Side-chain preferences of a minibinder against a DUF192 domain

A phenylalanine projects from a helix of the target, a DUF192 domain-containing protein from Clostridiaceae, and meets the aromatic side chains of a 70-residue, three-helix minibinder. Beside it lies a hydrophobic surface bordered by basic residues. All structures and binding effects described here are computed, and none has been measured.

Target sequence: MKKLVCKDKEICTVYFADNFKDRLLGYMFRKKPHYEAILFKPCSSIHTFFMRFKLDVLFLDKDMVVIKKIERLQNGKIAYEKKGYYVIEAEEGRFSDIEVGDRLKIEDFFKKS

Starting binder: DPEDLSAEEIADRMVQELPAKGVTLRGARRSITHPFRMAVANPNSEEDRRQFREYRKVLERALARAEAAQ

Modelled complex:
């Protein structure tokens, strides 16, 4: 588990979807988010099929700079950004303090060994 | 709980939640296969490609069962 940071402010915790099943599922079929945010990499396209709540979506380039922000994306949609390398998804409202052009950081919250 | 679902259960649930009966096979395939393609980073590990192929087979079988039952 890691922290998402913008302008030296902690935004939320973020889960890296590091296996196929987690990347496939994302938030699918869930009535409520099981993680505050999910990060996908490399990723330039997302969908909201089978979602039960609206999403805030960030597309980031390789430098972790926000290049597209979508708020309150409804279910049954596809979104794409050609230059996207990271995608971060969360329940609507989570990214209200983040704007296009912001550079994000990922920090270890507590290391587990 | 979605993490507890097998590949077959995920595929069956996706097919069951298609918008309506009468959706063409082509339309259903686009709606269902897109999540699978996005789960495979390009390029990605051999394990991700193997998982994609396995889940795709399972999905195709689920679609075939649903079509046969119509």

Initially, the binder's N-terminal loop lies against target K21, L25 and R30, and helix 1 covers target L25, M28, F29 and F50. Helix 2 reaches the strand carrying target H47, while helix 3 surrounds the projecting phenylalanine, F20. Each mutant is made from the best design so far and compared with it.

M38L, in helix 2, is predicted to bind worse. The methionine rests along target strand residues S45, I46 and H47, whereas the leucine mutant cannot be placed reliably on the target. A shorter, branched side chain may fit this surface less well, and methionine stays.

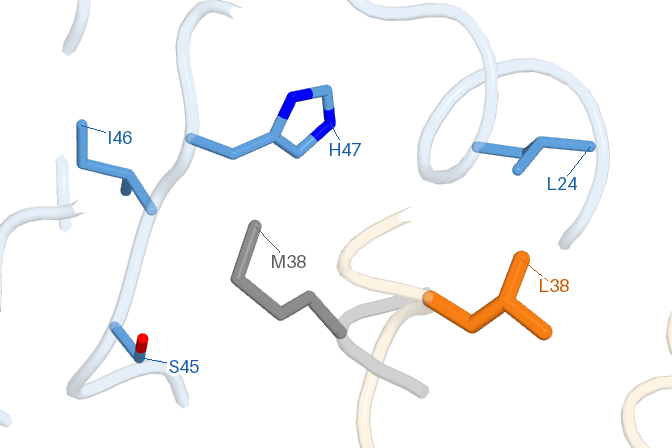
M38L is overlaid on the earlier pose near target L24, S45, I46 and H47, with the old side chain gray, the new one orange and target residues blue. Only one of the repeated predictions is pictured each time, with dashes for its possible hydrogen bonds; a bond that most other predictions lack is treated as absent in the text.

E3G+S31I is favored by the calculation. In the N-terminal loop, glycine keeps the backbone hydrogen bond to target K21 but gives up the glutamate's salt bridge to target R30 and hydrogen bond to target H34. In helix 2, isoleucine packs against target F49, which serine only grazed. Binder L18 also gains target F50, while P2 loses target L25. Added hydrophobic burial may outweigh the polar losses, although neither mutation is tested alone. Both are carried forward.

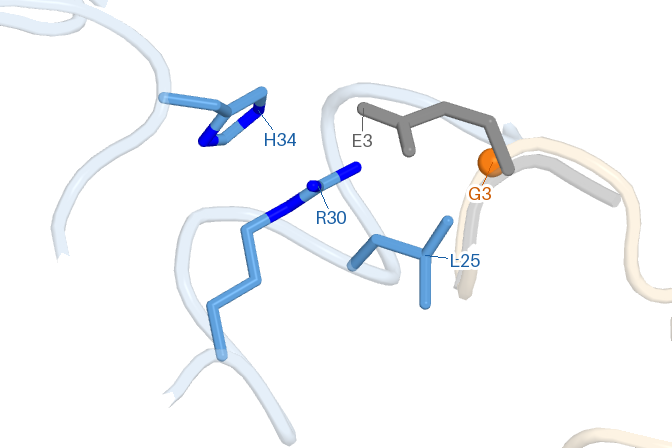
E3G is shown with target L25, R30 and H34.

P2A is expected to reduce affinity sharply. The proline sits against target F29 and R30, and with alanine no dependable binding pose emerges. Its ring may both supply packing and restrain the N-terminal loop. Proline is retained.

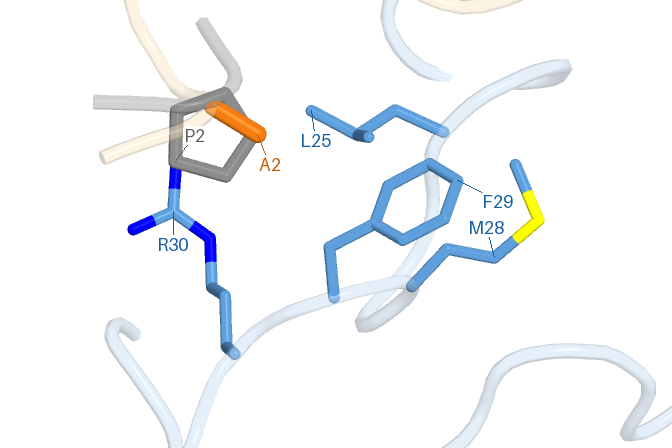
P2A is shown beside target L25, M28, F29 and R30.

For L5I, the predicted effect is strongly negative. L5, in the same loop, makes a backbone hydrogen bond to target K21, and the mutant's placement is uncertain. Branching next to the backbone could disturb the loop conformation that presents this bond, so leucine remains.

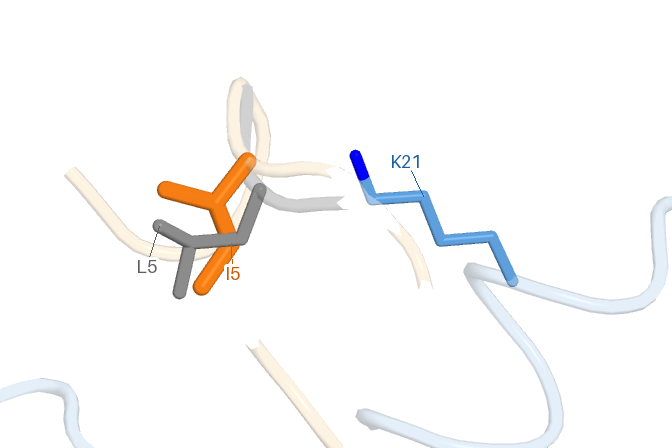
L5I is shown with target K21.

I31M leaves predicted binding about the same. Either side chain packs from helix 2 onto target F49, which suggests that this contact accepts more than one hydrophobic shape. The best design so far keeps isoleucine.

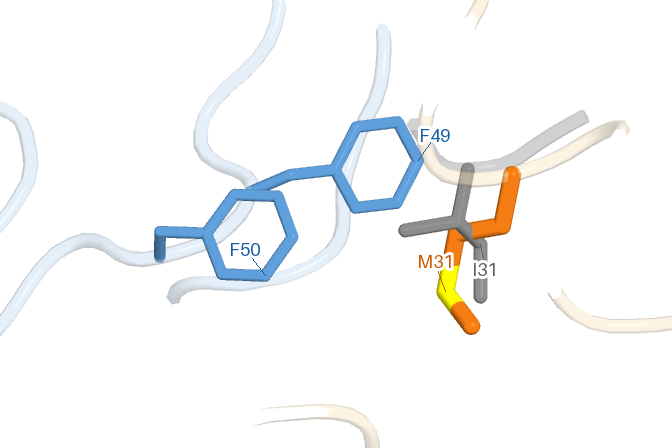
I31M is shown against target F49 and F50.

A41G, in the loop after helix 2, is essentially neutral in the calculation. Alanine only brushes target R23 and P42, and glycine has no persistent contact. Elsewhere, binder P2 and A7 gain packing on target L25 and F20, respectively, and binder H34 hydrogen-bonds to target S45, while M14 loses target F29. These rearrangements bring no clear advantage, and alanine stays.

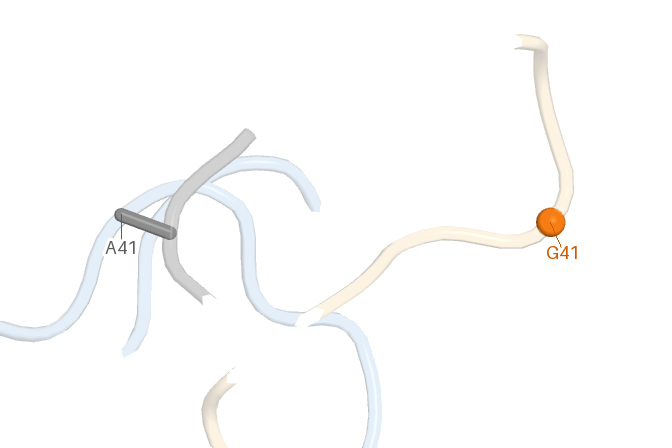
A41G is shown with the old binder overlaid on the new pose and no target residue close enough to draw.

M38R is predicted to improve binding. Methionine here contacts target I46 and H47. Arginine instead packs against target F40 and C43, hydrogen-bonds to the backbone of target R23 and forms a salt bridge with target E89. Binder H34 gains target H47, and M14 loses target F29. Like methionine and unlike leucine, arginine has a long, flexible stem, which may let its charged tip reach these polar partners. The mutation is adopted.

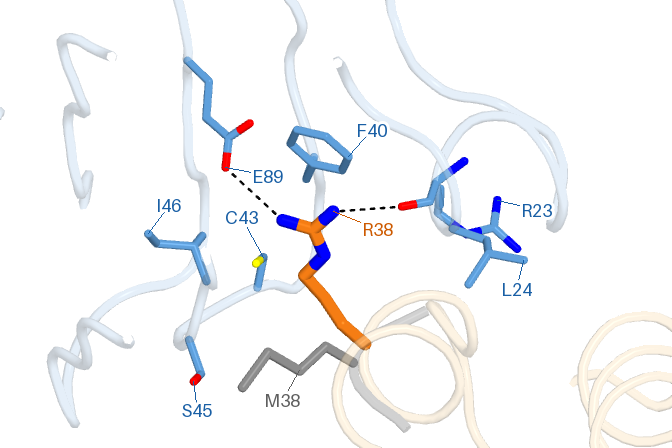
M38R is shown among target R23, F40, C43, I46 and E89.

Q51M, in helix 3, is strongly disfavored by the calculation. Methionine keeps the glutamine's contact with target F20 and adds target R23, but the binder shifts. Despite new packing on target L25, F20 and Y80, binder E17 loses its salt bridge to target R52, binder H34 leaves target H47, and R38 loses its hydrogen bond to the target backbone. The local gain seems to cost too much elsewhere, and glutamine is kept.

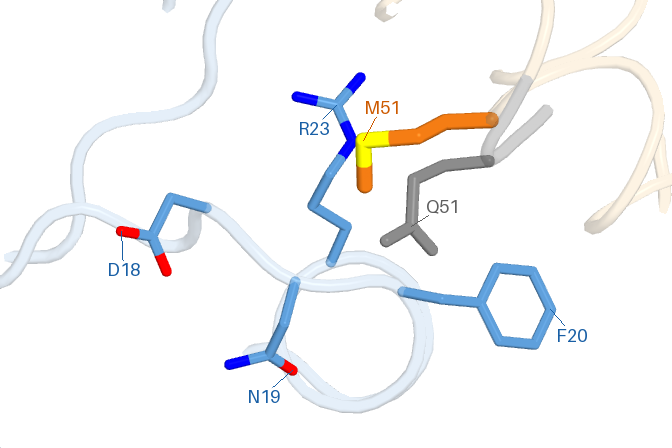
Q51M is shown near target D18, N19, F20 and R23, with the old binder overlaid on the new pose.

P35L is predicted to bind far better. Proline in helix 2 touches only target H47, whereas leucine spans target H47, F49 and F50, plausibly filling space against these rings. It also restores a backbone amide hydrogen, which may suit the helix. Binder V40 gains target F20 and binder H34 loses target H47, while R38 exchanges its contacts with target R23 and F40 for a hydrogen bond to target S45. This mutant becomes the best design so far.

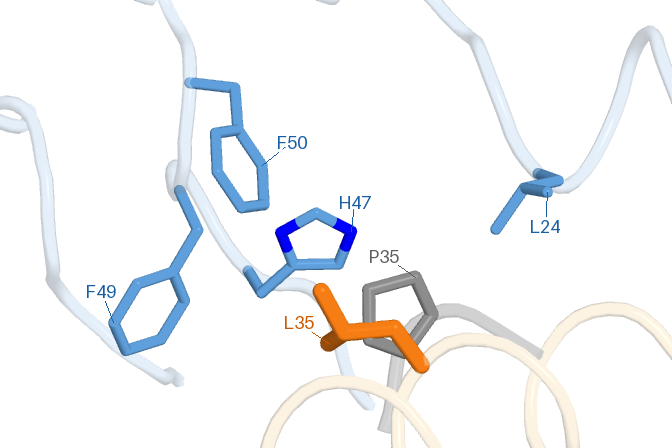
P35L is shown with target L24, H47, F49 and F50.

E46P has no appreciable predicted effect. Neither residue engages the target consistently, and the position lies near the start of helix 3, where proline is generally easier to accommodate. Glutamate remains.

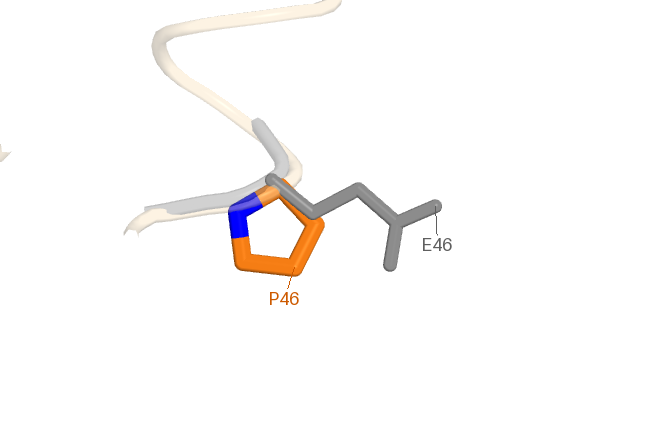
E46P is shown with no target residue near enough to draw.

M14L+L35I is predicted to impair binding severely. In helix 1, position 14 keeps target F50 but trades M28 for F29. In helix 2, isoleucine keeps target H47 and gains L24, yet no longer reaches F49 or F50. Binder E17 also loses its salt bridge to target R52, and binder R13 approaches that like charge. Poorer aromatic coverage and repulsion may both contribute, but the mutations' effects cannot be separated. Neither is kept.

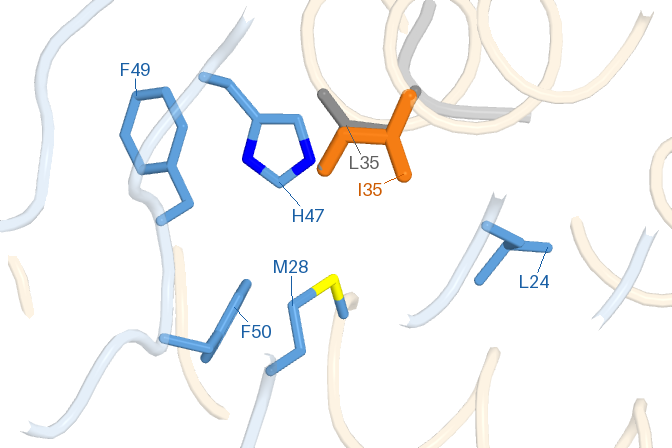
L35I is shown among target L24, M28, H47, F49 and F50.

With Y55R, the binder is predicted to bind far worse. The tyrosine in helix 3 lies against target F20 and L24, and the arginine mutant has no well-defined pose. A flexible, charged side chain is probably a poor substitute for a ring on this nonpolar patch. Tyrosine stays.

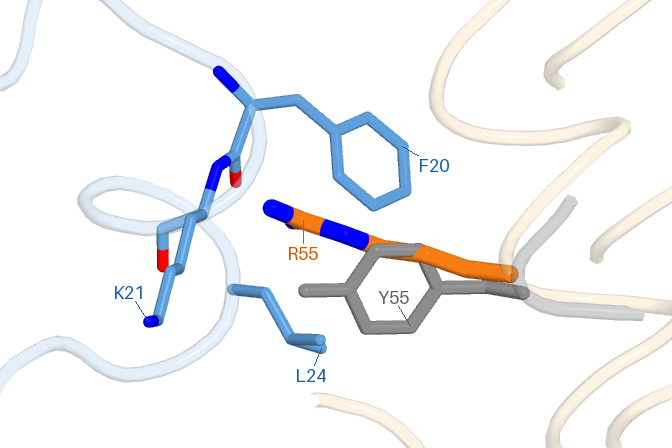
Y55R is overlaid on the earlier pose beside target F20, K21 and L24.

D4Q is expected to leave affinity roughly unchanged. Aspartate and glutamine both make only glancing contact with target K21, so the negative charge at this loop position appears to contribute little. The mutation is not carried forward.

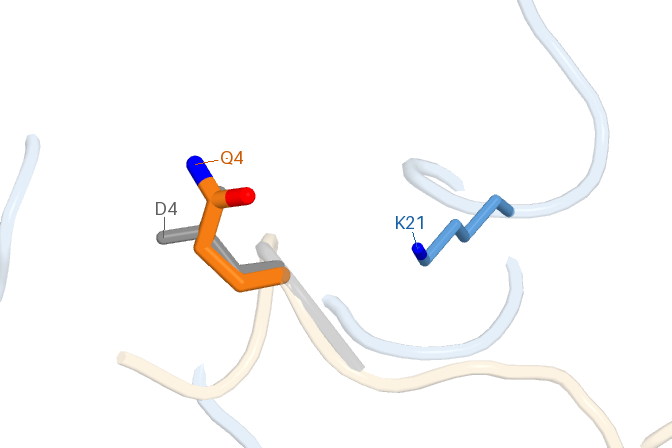
D4Q is shown next to target K21.

The calculation strongly disfavors D48N+Y55L. Both positions lie in helix 3. Neutral asparagine loses the aspartate's salt bridge to target R23, and leucine retains target F20 without reaching L24. Binder F52 also loses its contact with target F20. Either the missing charge or the reduced hydrophobic coverage could be responsible, and both mutations are dropped.

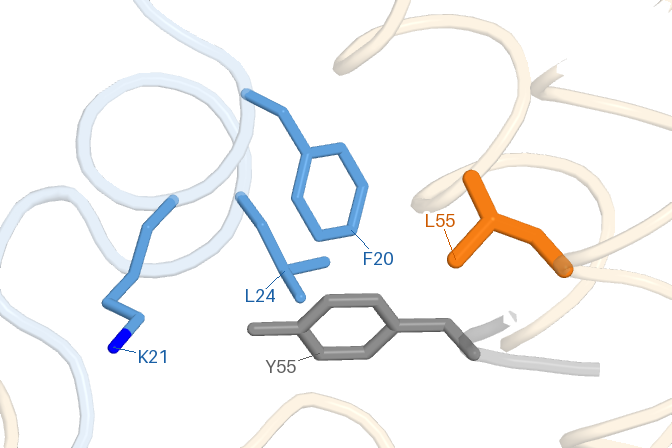
Y55L is shown with target F20, K21 and L24.

F52M makes little difference to predicted binding. Methionine takes over the phenylalanine's packing against target F20, and binder I10 gains contact with target K21. An aromatic ring thus seems dispensable at this helix 3 position, although the design keeps it.

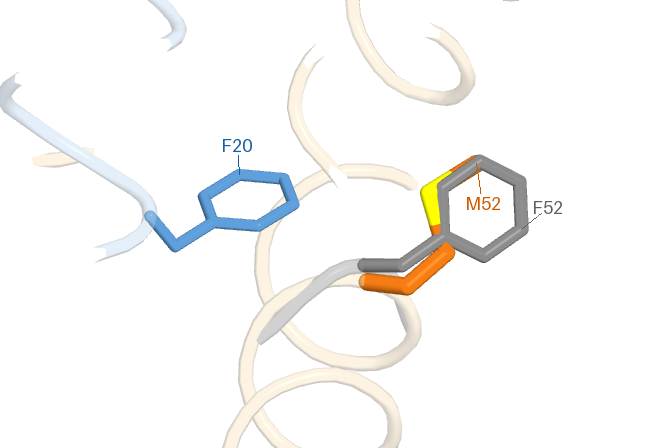
F52M is shown against target F20.

R38M is expected to enhance affinity and is adopted. Arginine at this stage hydrogen-bonds to target S45, whereas methionine lies across target S45, I46, H47 and I78. Binder L5 and I10 also gain target F29 and K21, respectively. The preference is the reverse of that seen with proline at position 35. Arginine lost some of its contacts when leucine arrived there, so the better side chain at 38 appears to depend on its neighbor one helical turn away.

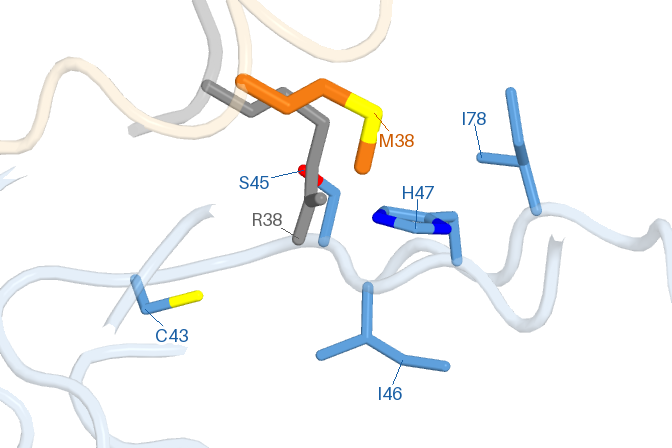
R38M is shown with target C43, S45, I46, H47 and I78.

The predicted effect of A41P is negative. Alanine in this loop now packs against target R23. Proline keeps that contact and adds target N19, and binder F36 gains target F20, but the salt bridge from binder D48 to target R23 disappears. Since glycine was tolerated in an earlier background, the cost may come from proline's rigidity or bulk disturbing that charge pair. Alanine is retained.

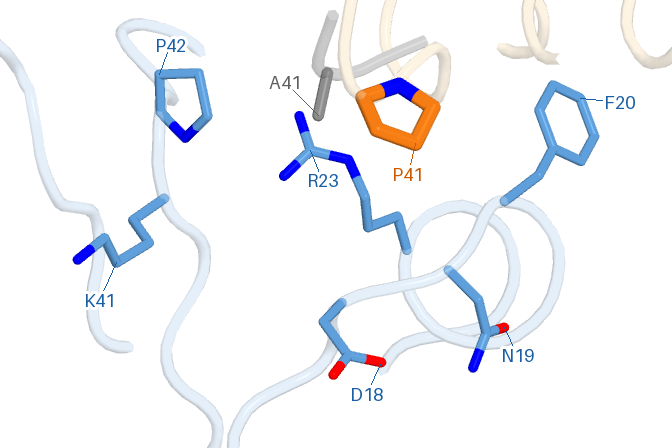
A41P is shown near target N19, F20, R23, K41 and P42.

The best design overall is E3G+S31I+P35L, with the original methionine at position 38. It has a confidently modelled interface and is predicted to bind far better than the starting binder.

Final binder: DPGDLSAEEIADRMVQELPAKGVTLRGARRIITHLFRMAVANPNSEEDRRQFREYRKVLERALARAEAAQ

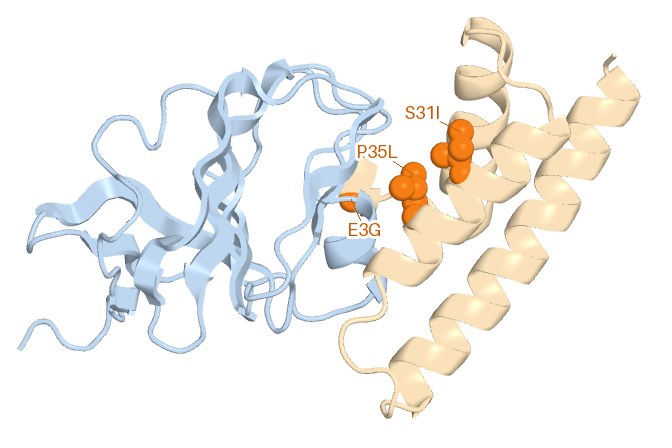
The final complex is shown with the target pale blue, the binder pale orange and the side chains that differ from the start as orange spheres.

The predictions favor a binder that covers target H47, F49 and F50 with hydrophobic side chains. Leucine at binder position 35 is the clearest contributor, accompanied by isoleucine or methionine at 31 and by M14 and L18. With L35 present, methionine is preferred at 38, along the target strand. Target F20 and L24 are best served by tyrosine at 55, with glutamine at 51 and either phenylalanine or methionine at 52.

Around this core, the favored design keeps P2 and L5 in the N-terminal loop and pairs binder D1, E17 and D48 with target R30, R52 and R23, respectively. The calculations argue against alanine at 2, isoleucine at 5, leucine at 38 in the starting background and arginine at 55. They also disfavor extra packing that comes with the loss of a bordering salt bridge, as with proline at 41 or methionine at 51.